# Shaping a nanobody against ribonuclease P protein

Our target is the protein component of ribonuclease P from Nitrospirota, part of the enzyme that trims precursor tRNAs. Its site spans helices, strands and loops, mixing hydrophobic side chains with arginines and lysines.

Target sequence: MVEGLLKTEEPKGESGFRPPKVTLKRLTRPEIRNVFEKGRKVLSSAFVLFFIESRASTPPSYSIQVKKKLGTAAERNRTKRIFREALQRHKLLLKGYQLILIPRSDSKGIGLNDAVDQVMKIFLGMQRKK

Starting nanobody: QVQLQESGGGLVQAGGSLRLSCAVSGSSLLPIYTGWYRQAPGKQREFVASIWANGDTKYRDSVKGRFTISRDNAKNTVYLQMNSLKPEDTAVYYCNALVYDLDTLTLKERYWGQGTQVTVSS

Predicted starting complex, target first:
């Protein structure tokens, strides 16, 4: 078991100073429509991603949409949690992005490390394409 | 449930044009993907063209340059403009759509229309 994989939030400063927090937020209803209609689409082996880049000061925001055919409710919930955690680990890189992530049905058994890697690969692809 | 309404089929001479429509009913429903497929008698259904809500398109090679798929977001309608029609384009044309429900904030399954007949006479 890898004990070094604990999720770490921003530590509190020893002298009372705190670095600014980046909070990963949920997309609103109008934002979801806008991302689908105006956003770019990129594909990976594990998911389809729609995204739009806004001002860099904007907090990152997301929606994860797990299709019912992916599996049971437990499998869908696990998949959603894994991708949410993968996005959390990249939240500093995702500032200024609004994104919708739709896992492919054959990714229901994906592990967290693979999901984290797939999100990084997509982000690098997002940068290269414009 | 999601209802798709196809229209615009008919009889046309070779070299002619038709415009098919695929409309999704429901003010809360957003078709994020729409595809056109066709099936001629005795043949398997085949992909023709598709469009995503963001405008990305794809075409079967045999229709590139003759067919154009487009969307009108205000009407939740996808169009297939078919120009330079050939007898080989004769088929029942079906649309399907992957739909997002803005009221429940959930992605729905893919839905199929009932089809519209296109007949191209020589």
């Amino acid at each position: 078991m890898v004990e070094g994989l604990l999720k770490t939030e921003e530590p509190k400063g020893e002298s009372g100073f705190r670095p600014p927090k980046v909070t990963l937020k949920r997309l609103t209803r109008p934002e979801i429509r806008n991302v689908f209609e105006k956003g770019r689409k990129v594909l990976s082996s594990a998911f389809v991603l729609f995204f739009i880049e806004s001002r860099a000061s904007t907090p990152p925001s997301y929606s994860i949409q797990v299709k019912k055919k992916l599996g049971t409710a437990a499998e869908r919930n696990r998949t959603k949690r894994i991708f949410r955690e993968a996005l959390q680990r990249h939240k500093l890189l995702l500032k200024g992005y609004q994104l919708i992530l739709i896992p492919r049905s054959d990714s229901k058994g994906i592990g967290l490390n693979d999901a984290v890697d797939q999100v990084m690969k997509i982000f690098l692809g997002m940068q290269r394409k414009k | 449930q999601v209802q798709l309404q196809e229209s615009g089929g008919g009889l046309v001479q070779a070299g002619g044009s038709l415009r098919l429509s695929c409309a999704v009913s429901g003010s809360s429903l957003l078709p994020i993907y729409t595809g056109w497929y066709r099936q001629a008698p005795g043949k398997q259904r085949e992909f023709v063209a598709s469009i995503w809500a963001n405008g990305d398109t794809k075409y079967r090679d045999s229709v590139k340059g003759r067919f154009t798929i487009s969307r009108d977001n205000a009407k939740n309608t996808v169009y297939l403009q078919m120009n330079s029609l050939k007898p080989e384009d004769t088929a029942v044309y079906y649309c399907n759509a992957l739909v997002y429900d803005l009221d429940t904030l959930t992605l729905k399954e893919r839905y199929w229309g009932q089809g519209t007949q296109v007949t191209v006479s020589s």

Numbering runs sequentially along each chain, without an antibody scheme. All structures and outcomes here are computed, and none has been confirmed by experiment. Each round changes the current lead, the best binder so far.

## Round 1

Binder I32, in CDR1, rests against target F36, while L98, in CDR3, has no steady partner. Is I32V+L98E an upgrade over the starting design?

No, it's a large predicted downgrade. No reliable pose emerges, so contacts cannot tell us whether the shorter side chain, the new charge or their combination suits this background poorly.

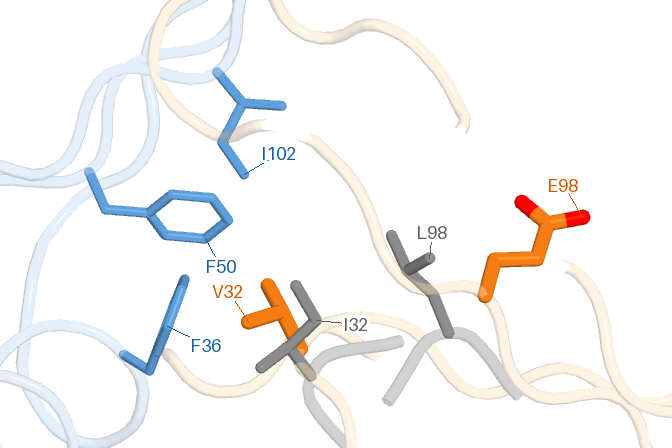
I32V+L98E is overlaid on the earlier pose near target F36, F50 and I102, with old side chains gray, new ones orange and target residues blue. Here and below, any dashes link polar atoms that lie close in one sampled model; the text follows the consensus of the predictions, so the two can differ.

## Round 2

Binder S27, in CDR1, grazes target R33. Y100, in CDR3, lies against target I32, F36 and Q65, hydrogen bonding to the last. In your opinion, does S27Q+Y100W push affinity up or down?

Down, and sharply, in the prediction. The binder's placement becomes uncertain. Tryptophan may be too bulky here, though S27Q could contribute.

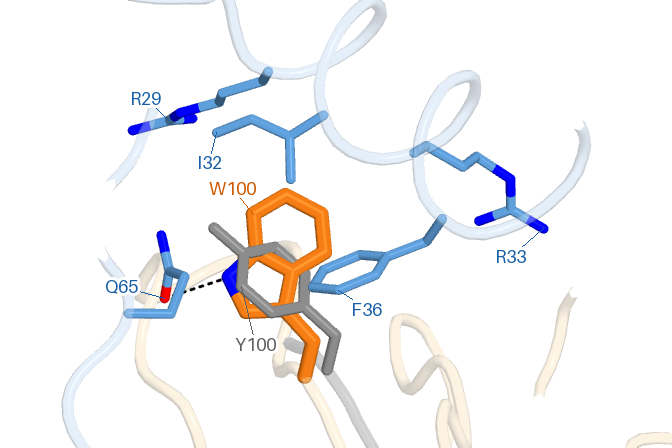
Y100W appears with target R29, I32, R33, F36 and Q65.

## Round 3

Say we build in L30F+N54Q+Y100R+L102F. Beyond Y100's contacts, binder L30 (CDR1) touches target R33, F36 and E37; N54 (CDR2) hydrogen bonds to the backbone of target F36 and G39; and L102 (CDR3) meets target R29 and R33. Gain, loss, or no real change?

A predicted loss, with no dependable pose. Arginine may be unwelcome beside a hydrophobic patch on a basic surface, but no single change is isolated.

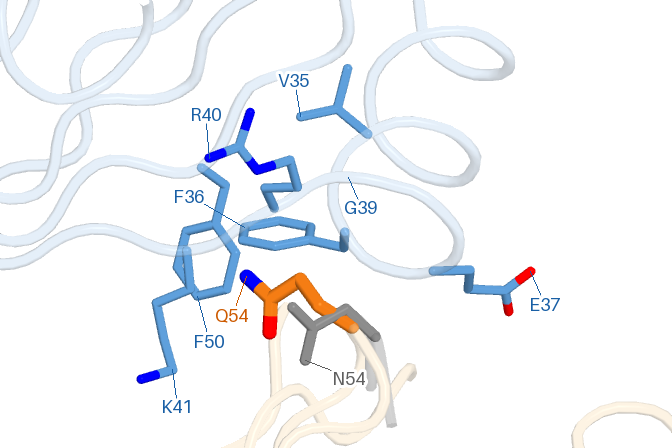
N54Q is overlaid on the earlier pose near target F36, G39 and K41.

## Round 4

Binder T34, in CDR1, makes no lasting target contact. If the binder carried T34V, would binding get stronger?

No, it is predicted to weaken, and the pose is unresolved. Valine replaces a hydroxyl with a methyl, perhaps disturbing the loop's support; target contacts offer no explanation.

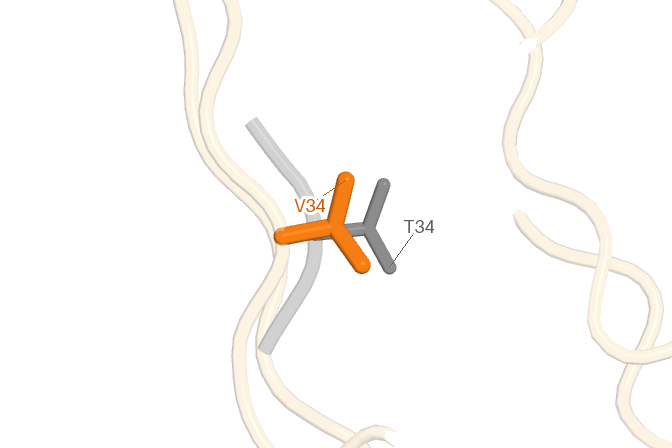
T34V is shown with no target residue close enough to draw.

## Round 5

Consider S28E+N54L+Y100A+L107Q. Binder N54 and Y100 both engage target F36, and S28 (CDR1) brushes target R29. L107 (CDR3) nestles against target Q65, K67 and I102. Say whether this set raises binding.

It doesn't; it lowers predicted binding greatly, leaving no trustworthy pose. Removing a ring and making a leucine polar plausibly costs hydrophobic packing, although any of the changes could matter.

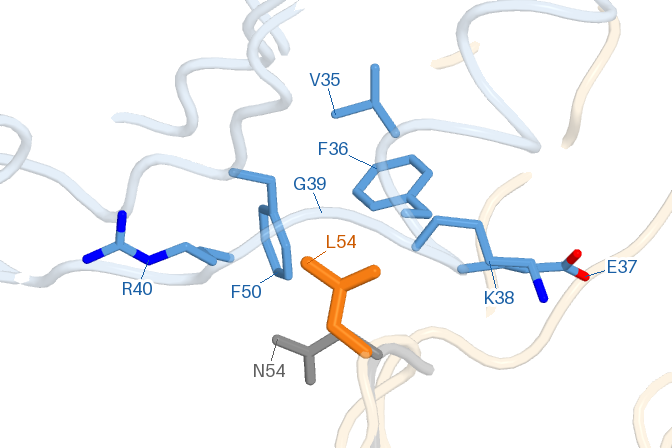
N54L is overlaid on the earlier pose near target F36, G39 and F50.

## Round 6

Binder L105, in CDR3, leans on target R29 and hydrogen bonds through its backbone to target Q65. Does L105I make this a weaker binder?

Yes, far weaker as modelled, with no settled placement. Isoleucine branches closer to the backbone than leucine, so it may distort the loop where that bond forms.

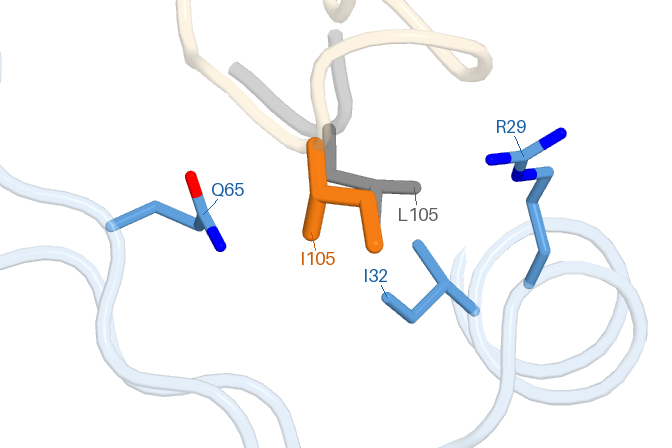
L105I appears with target R29, I32 and Q65.

## Round 7

Binder S28 only skims target R29, whereas L30 sits against the target helix at R33, F36 and E37. Is S28R+L30P an upgrade over the current lead?

No, it's a steep computed downgrade, and the pose is uncertain. Proline could bend CDR1 out of shape, while arginine could be repelled by the target's own arginines.

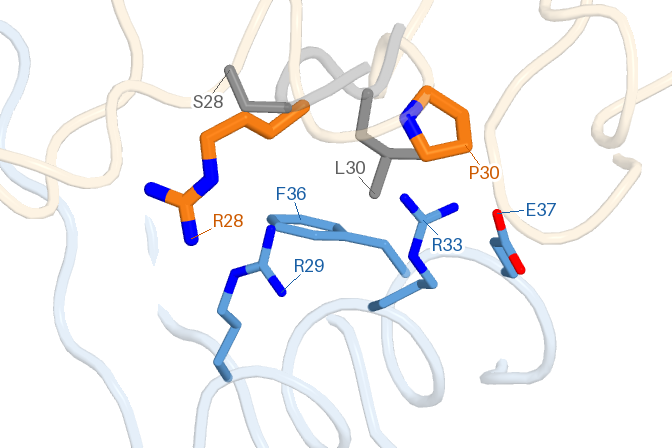
S28R+L30P is overlaid on the earlier pose near target R29, R33, F36 and E37.

## Round 8

Take S28R+Y100R+D103L+T106P. Alongside the familiar S28 and Y100, this alters CDR3's D103, which forms a salt bridge with target R29, and T106, which grazes target Q65. Would you say affinity goes up or down?

Down, by prediction, with no reliable pose. Adding arginines while removing an acid probably suits this basic site poorly, and proline may also strain the loop.

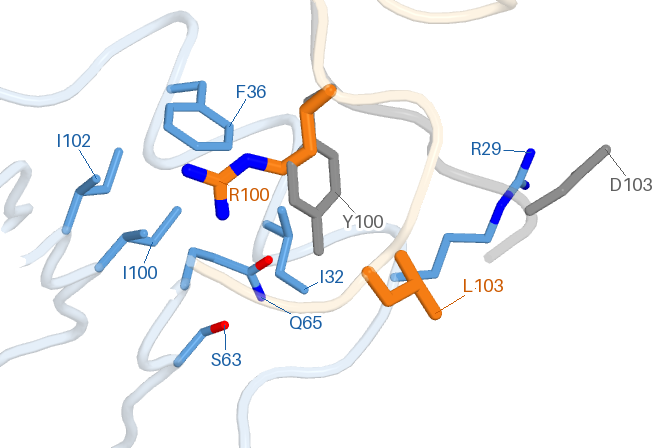
Y100R+D103L is overlaid on the earlier pose near target R29, I32, F36 and Q65.

## Round 9

Say we introduce S28H+Y100H, replacing the serine beside target R29 and the tyrosine against target I32, F36 and Q65. Gain, loss, or no real change?

A large predicted loss, so the starting design remains the current lead. No clear pose emerges. Histidine may be too small and polar for position 100, though the changes are not separated.

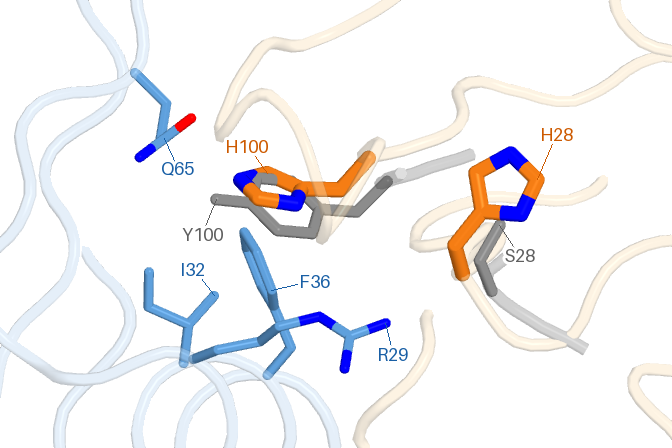
S28H+Y100H appears with target R29, I32, F36 and Q65.

## Round 10

Binder L98 lacks a steady partner, while Y100 combines packing with a hydrogen bond to target Q65. If the binder carried L98E+Y100F, would binding get stronger?

Yes, much stronger in the prediction, and this becomes the current lead. E98 forms a salt bridge with target K67. F100 keeps the packing against target I32, F36 and Q65 without the hydrogen bond. Elsewhere, binder D56 loses its salt bridge to target K41.

Charge pairing and a less polar ring plausibly suit this surface. Neither earns sole credit, and L98E also appeared in round 1's loss, so its company seems to matter.

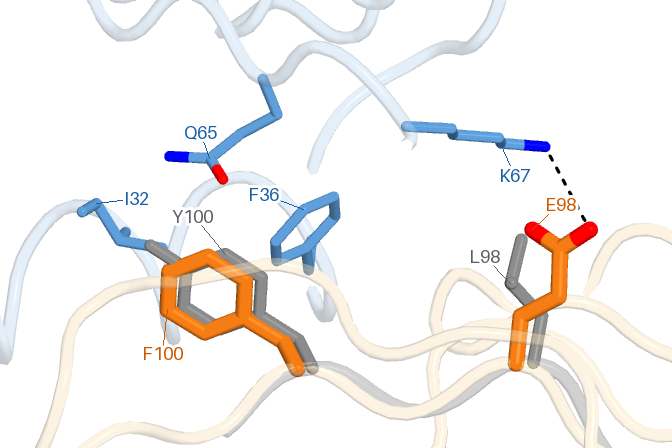
L98E+Y100F appears with target I32, F36, Q65 and K67.

## Round 11

Binder L102 rests on target R29 and R33, with a backbone hydrogen bond to R29. Say whether L102F raises binding.

It does, as computed, and the change is carried forward. F102 retains those contacts and also reaches target I32. The broader ring probably covers the helix better, outweighing the loss of binder D103's salt bridge to target R29.

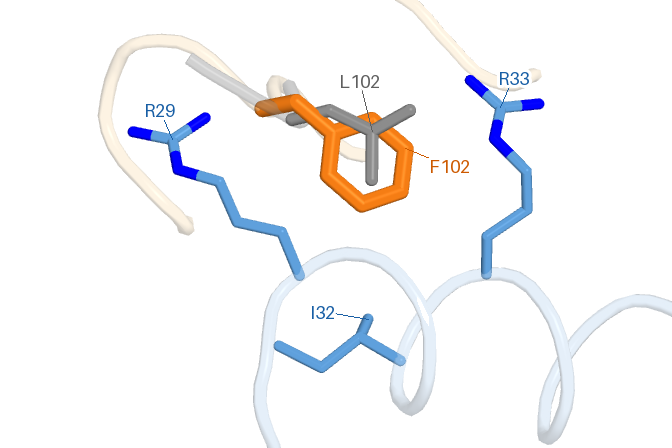
L102F appears with target R29, I32 and R33.

## Round 12

Binder R110, in CDR3, has no persistent target contact. Does R110P make this a weaker binder?

No, predicted binding is about unchanged, and the change is not kept. Proline finds no steady partner either, suggesting this position contributes little to the interface.

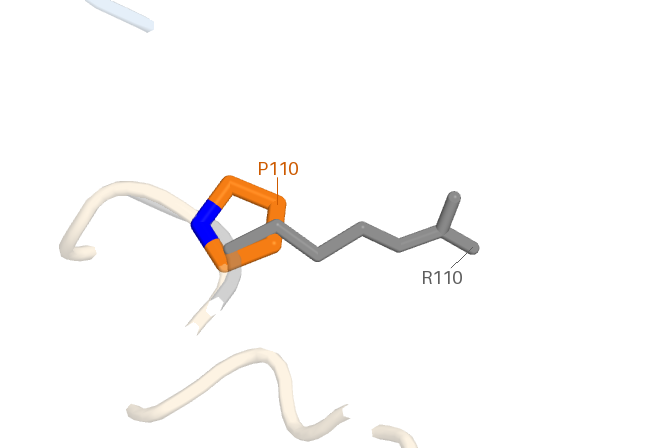
R110P is shown with no target residue within drawing range.

## Round 13

Binder K58, in CDR2, has no regular partner on the target. Is K58E an upgrade over the current lead?

No, it's a predicted downgrade. E58 remains unpaired, while binder D56 gains packing against target K41. These contacts don't explain the decline, but a basic target evidently does not reward every added acid.

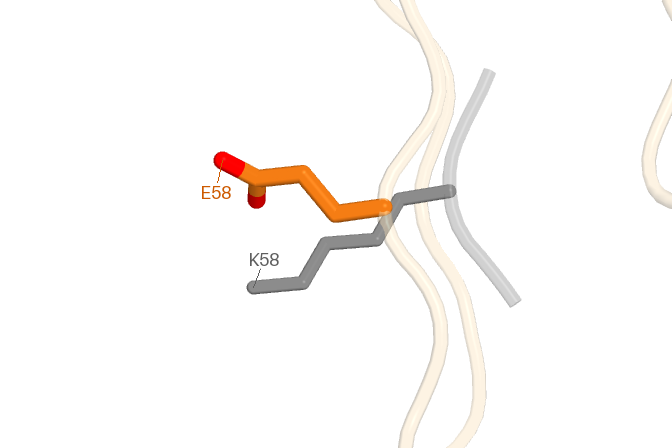
K58E is shown without target residues, none being near enough.

## Round 14

Binder I32 touches target F36. I'd welcome your opinion: does I32L push affinity up or down?

Down, as modelled, so the current lead stands. L32 keeps target F36 and adds target F50, yet touching more need not mean fitting better. Branching next to the backbone may suit this position.

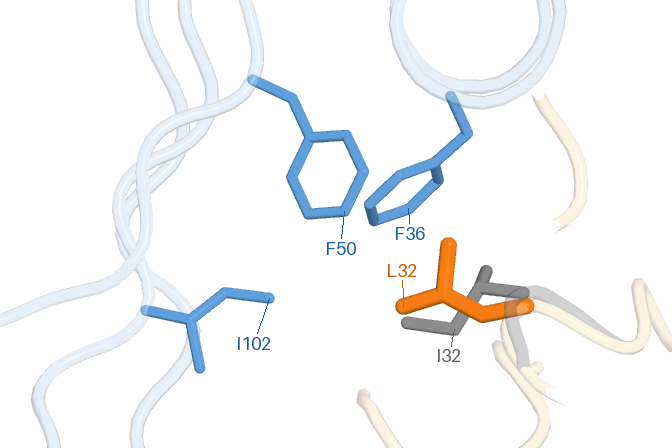
Binder I32L appears with target F36, F50 and I102.

## Round 15

Say we make S28N+I32V+D101N+E109D. Binder I32 contacts target F36, while S28 and the CDR3 residues D101 and E109 have no steady partners in the current lead. Gain, loss, or no real change?

A predicted gain, and the whole set is kept. D109 settles against target K68 and K69 and hydrogen bonds to their backbone. V32 retains target F36, N28 and N101 remain unengaged, and binder D56 gains packing against target K41.

The shorter acid may place its carboxylate better for backbone bonding, though its contribution is not isolated. Notice that both changes from round 1 now belong to the current lead.

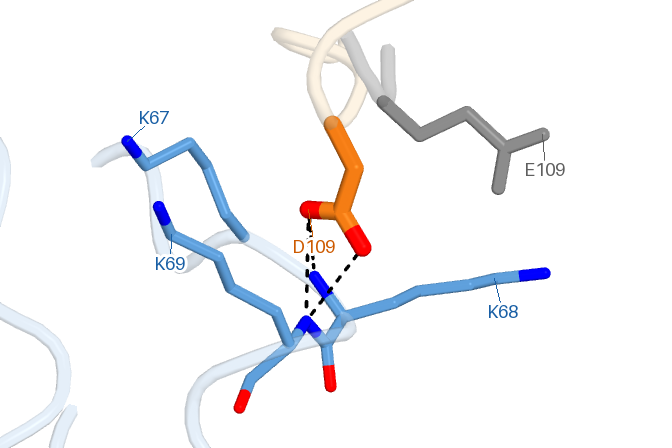
E109D appears with target K67, K68 and K69.

## Round 16

Binder F102 covers target R29, I32 and R33, and D109 holds target K68 and K69. If the binder carried F102Q+D109Y, would binding get stronger?

No, it is expected to weaken greatly, and neither change is kept. No convincing pose remains. Giving up both a packing ring and a compact hydrogen bond acceptor may loosen CDR3's hold.

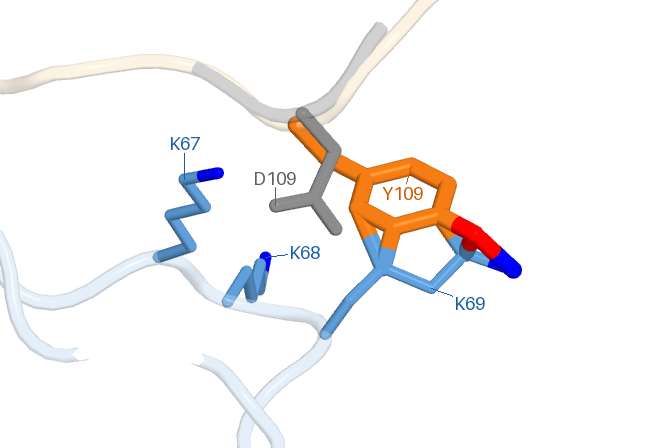
D109Y appears with target K67, K68 and K69.

## What this target wants

The best design carries S28N+I32V+L98E+Y100F+D101N+L102F+E109D. Its interface is confidently modelled, and its predicted binding is far better than at the start.

Final nanobody: QVQLQESGGGLVQAGGSLRLSCAVSGSNLLPVYTGWYRQAPGKQREFVASIWANGDTKYRDSVKGRFTISRDNAKNTVYLQMNSLKPEDTAVYYCNAEVFNFDTLTLKDRYWGQGTQVTVSS

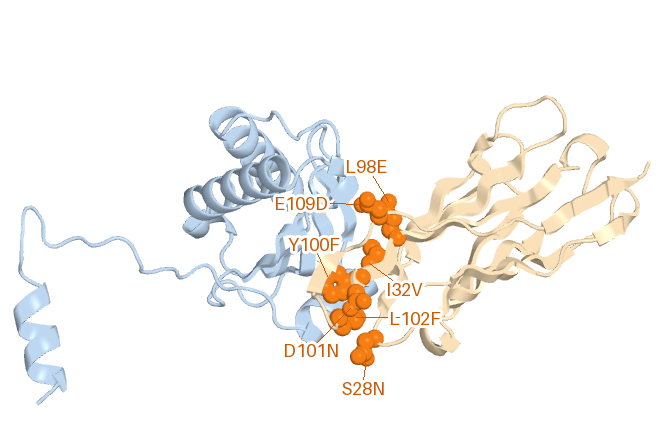
The whole final complex shows the target in pale blue and the binder in pale orange, with side chains that differ from the start as orange spheres.

The predictions favor hydrophobic cover for the target helix from R29 to E37: binder F100 and F102, supported by L30, A53, L105 and valine or isoleucine at 32. Binder W52 covers target K41 and F50, while L107 reaches target I102. Hydrogen bonds tie binder N54 to target F36 and G39, and the backbone of binder L105 and L107 to target Q65.

They also favor acids with specific partners: binder E98 with target K67, D56 with K41, and D109 with the backbone of K68 and K69.

In the binder, they disfavor T34V, L105I, K58E and I32L, each tested alone, so even conservative swaps deserve care. Every design with tryptophan, arginine, alanine or histidine at 100 also fares worse, though always alongside other changes. Treat such grouped losses cautiously: I32V, L98E and L102F each appear in a losing combination and in the best design.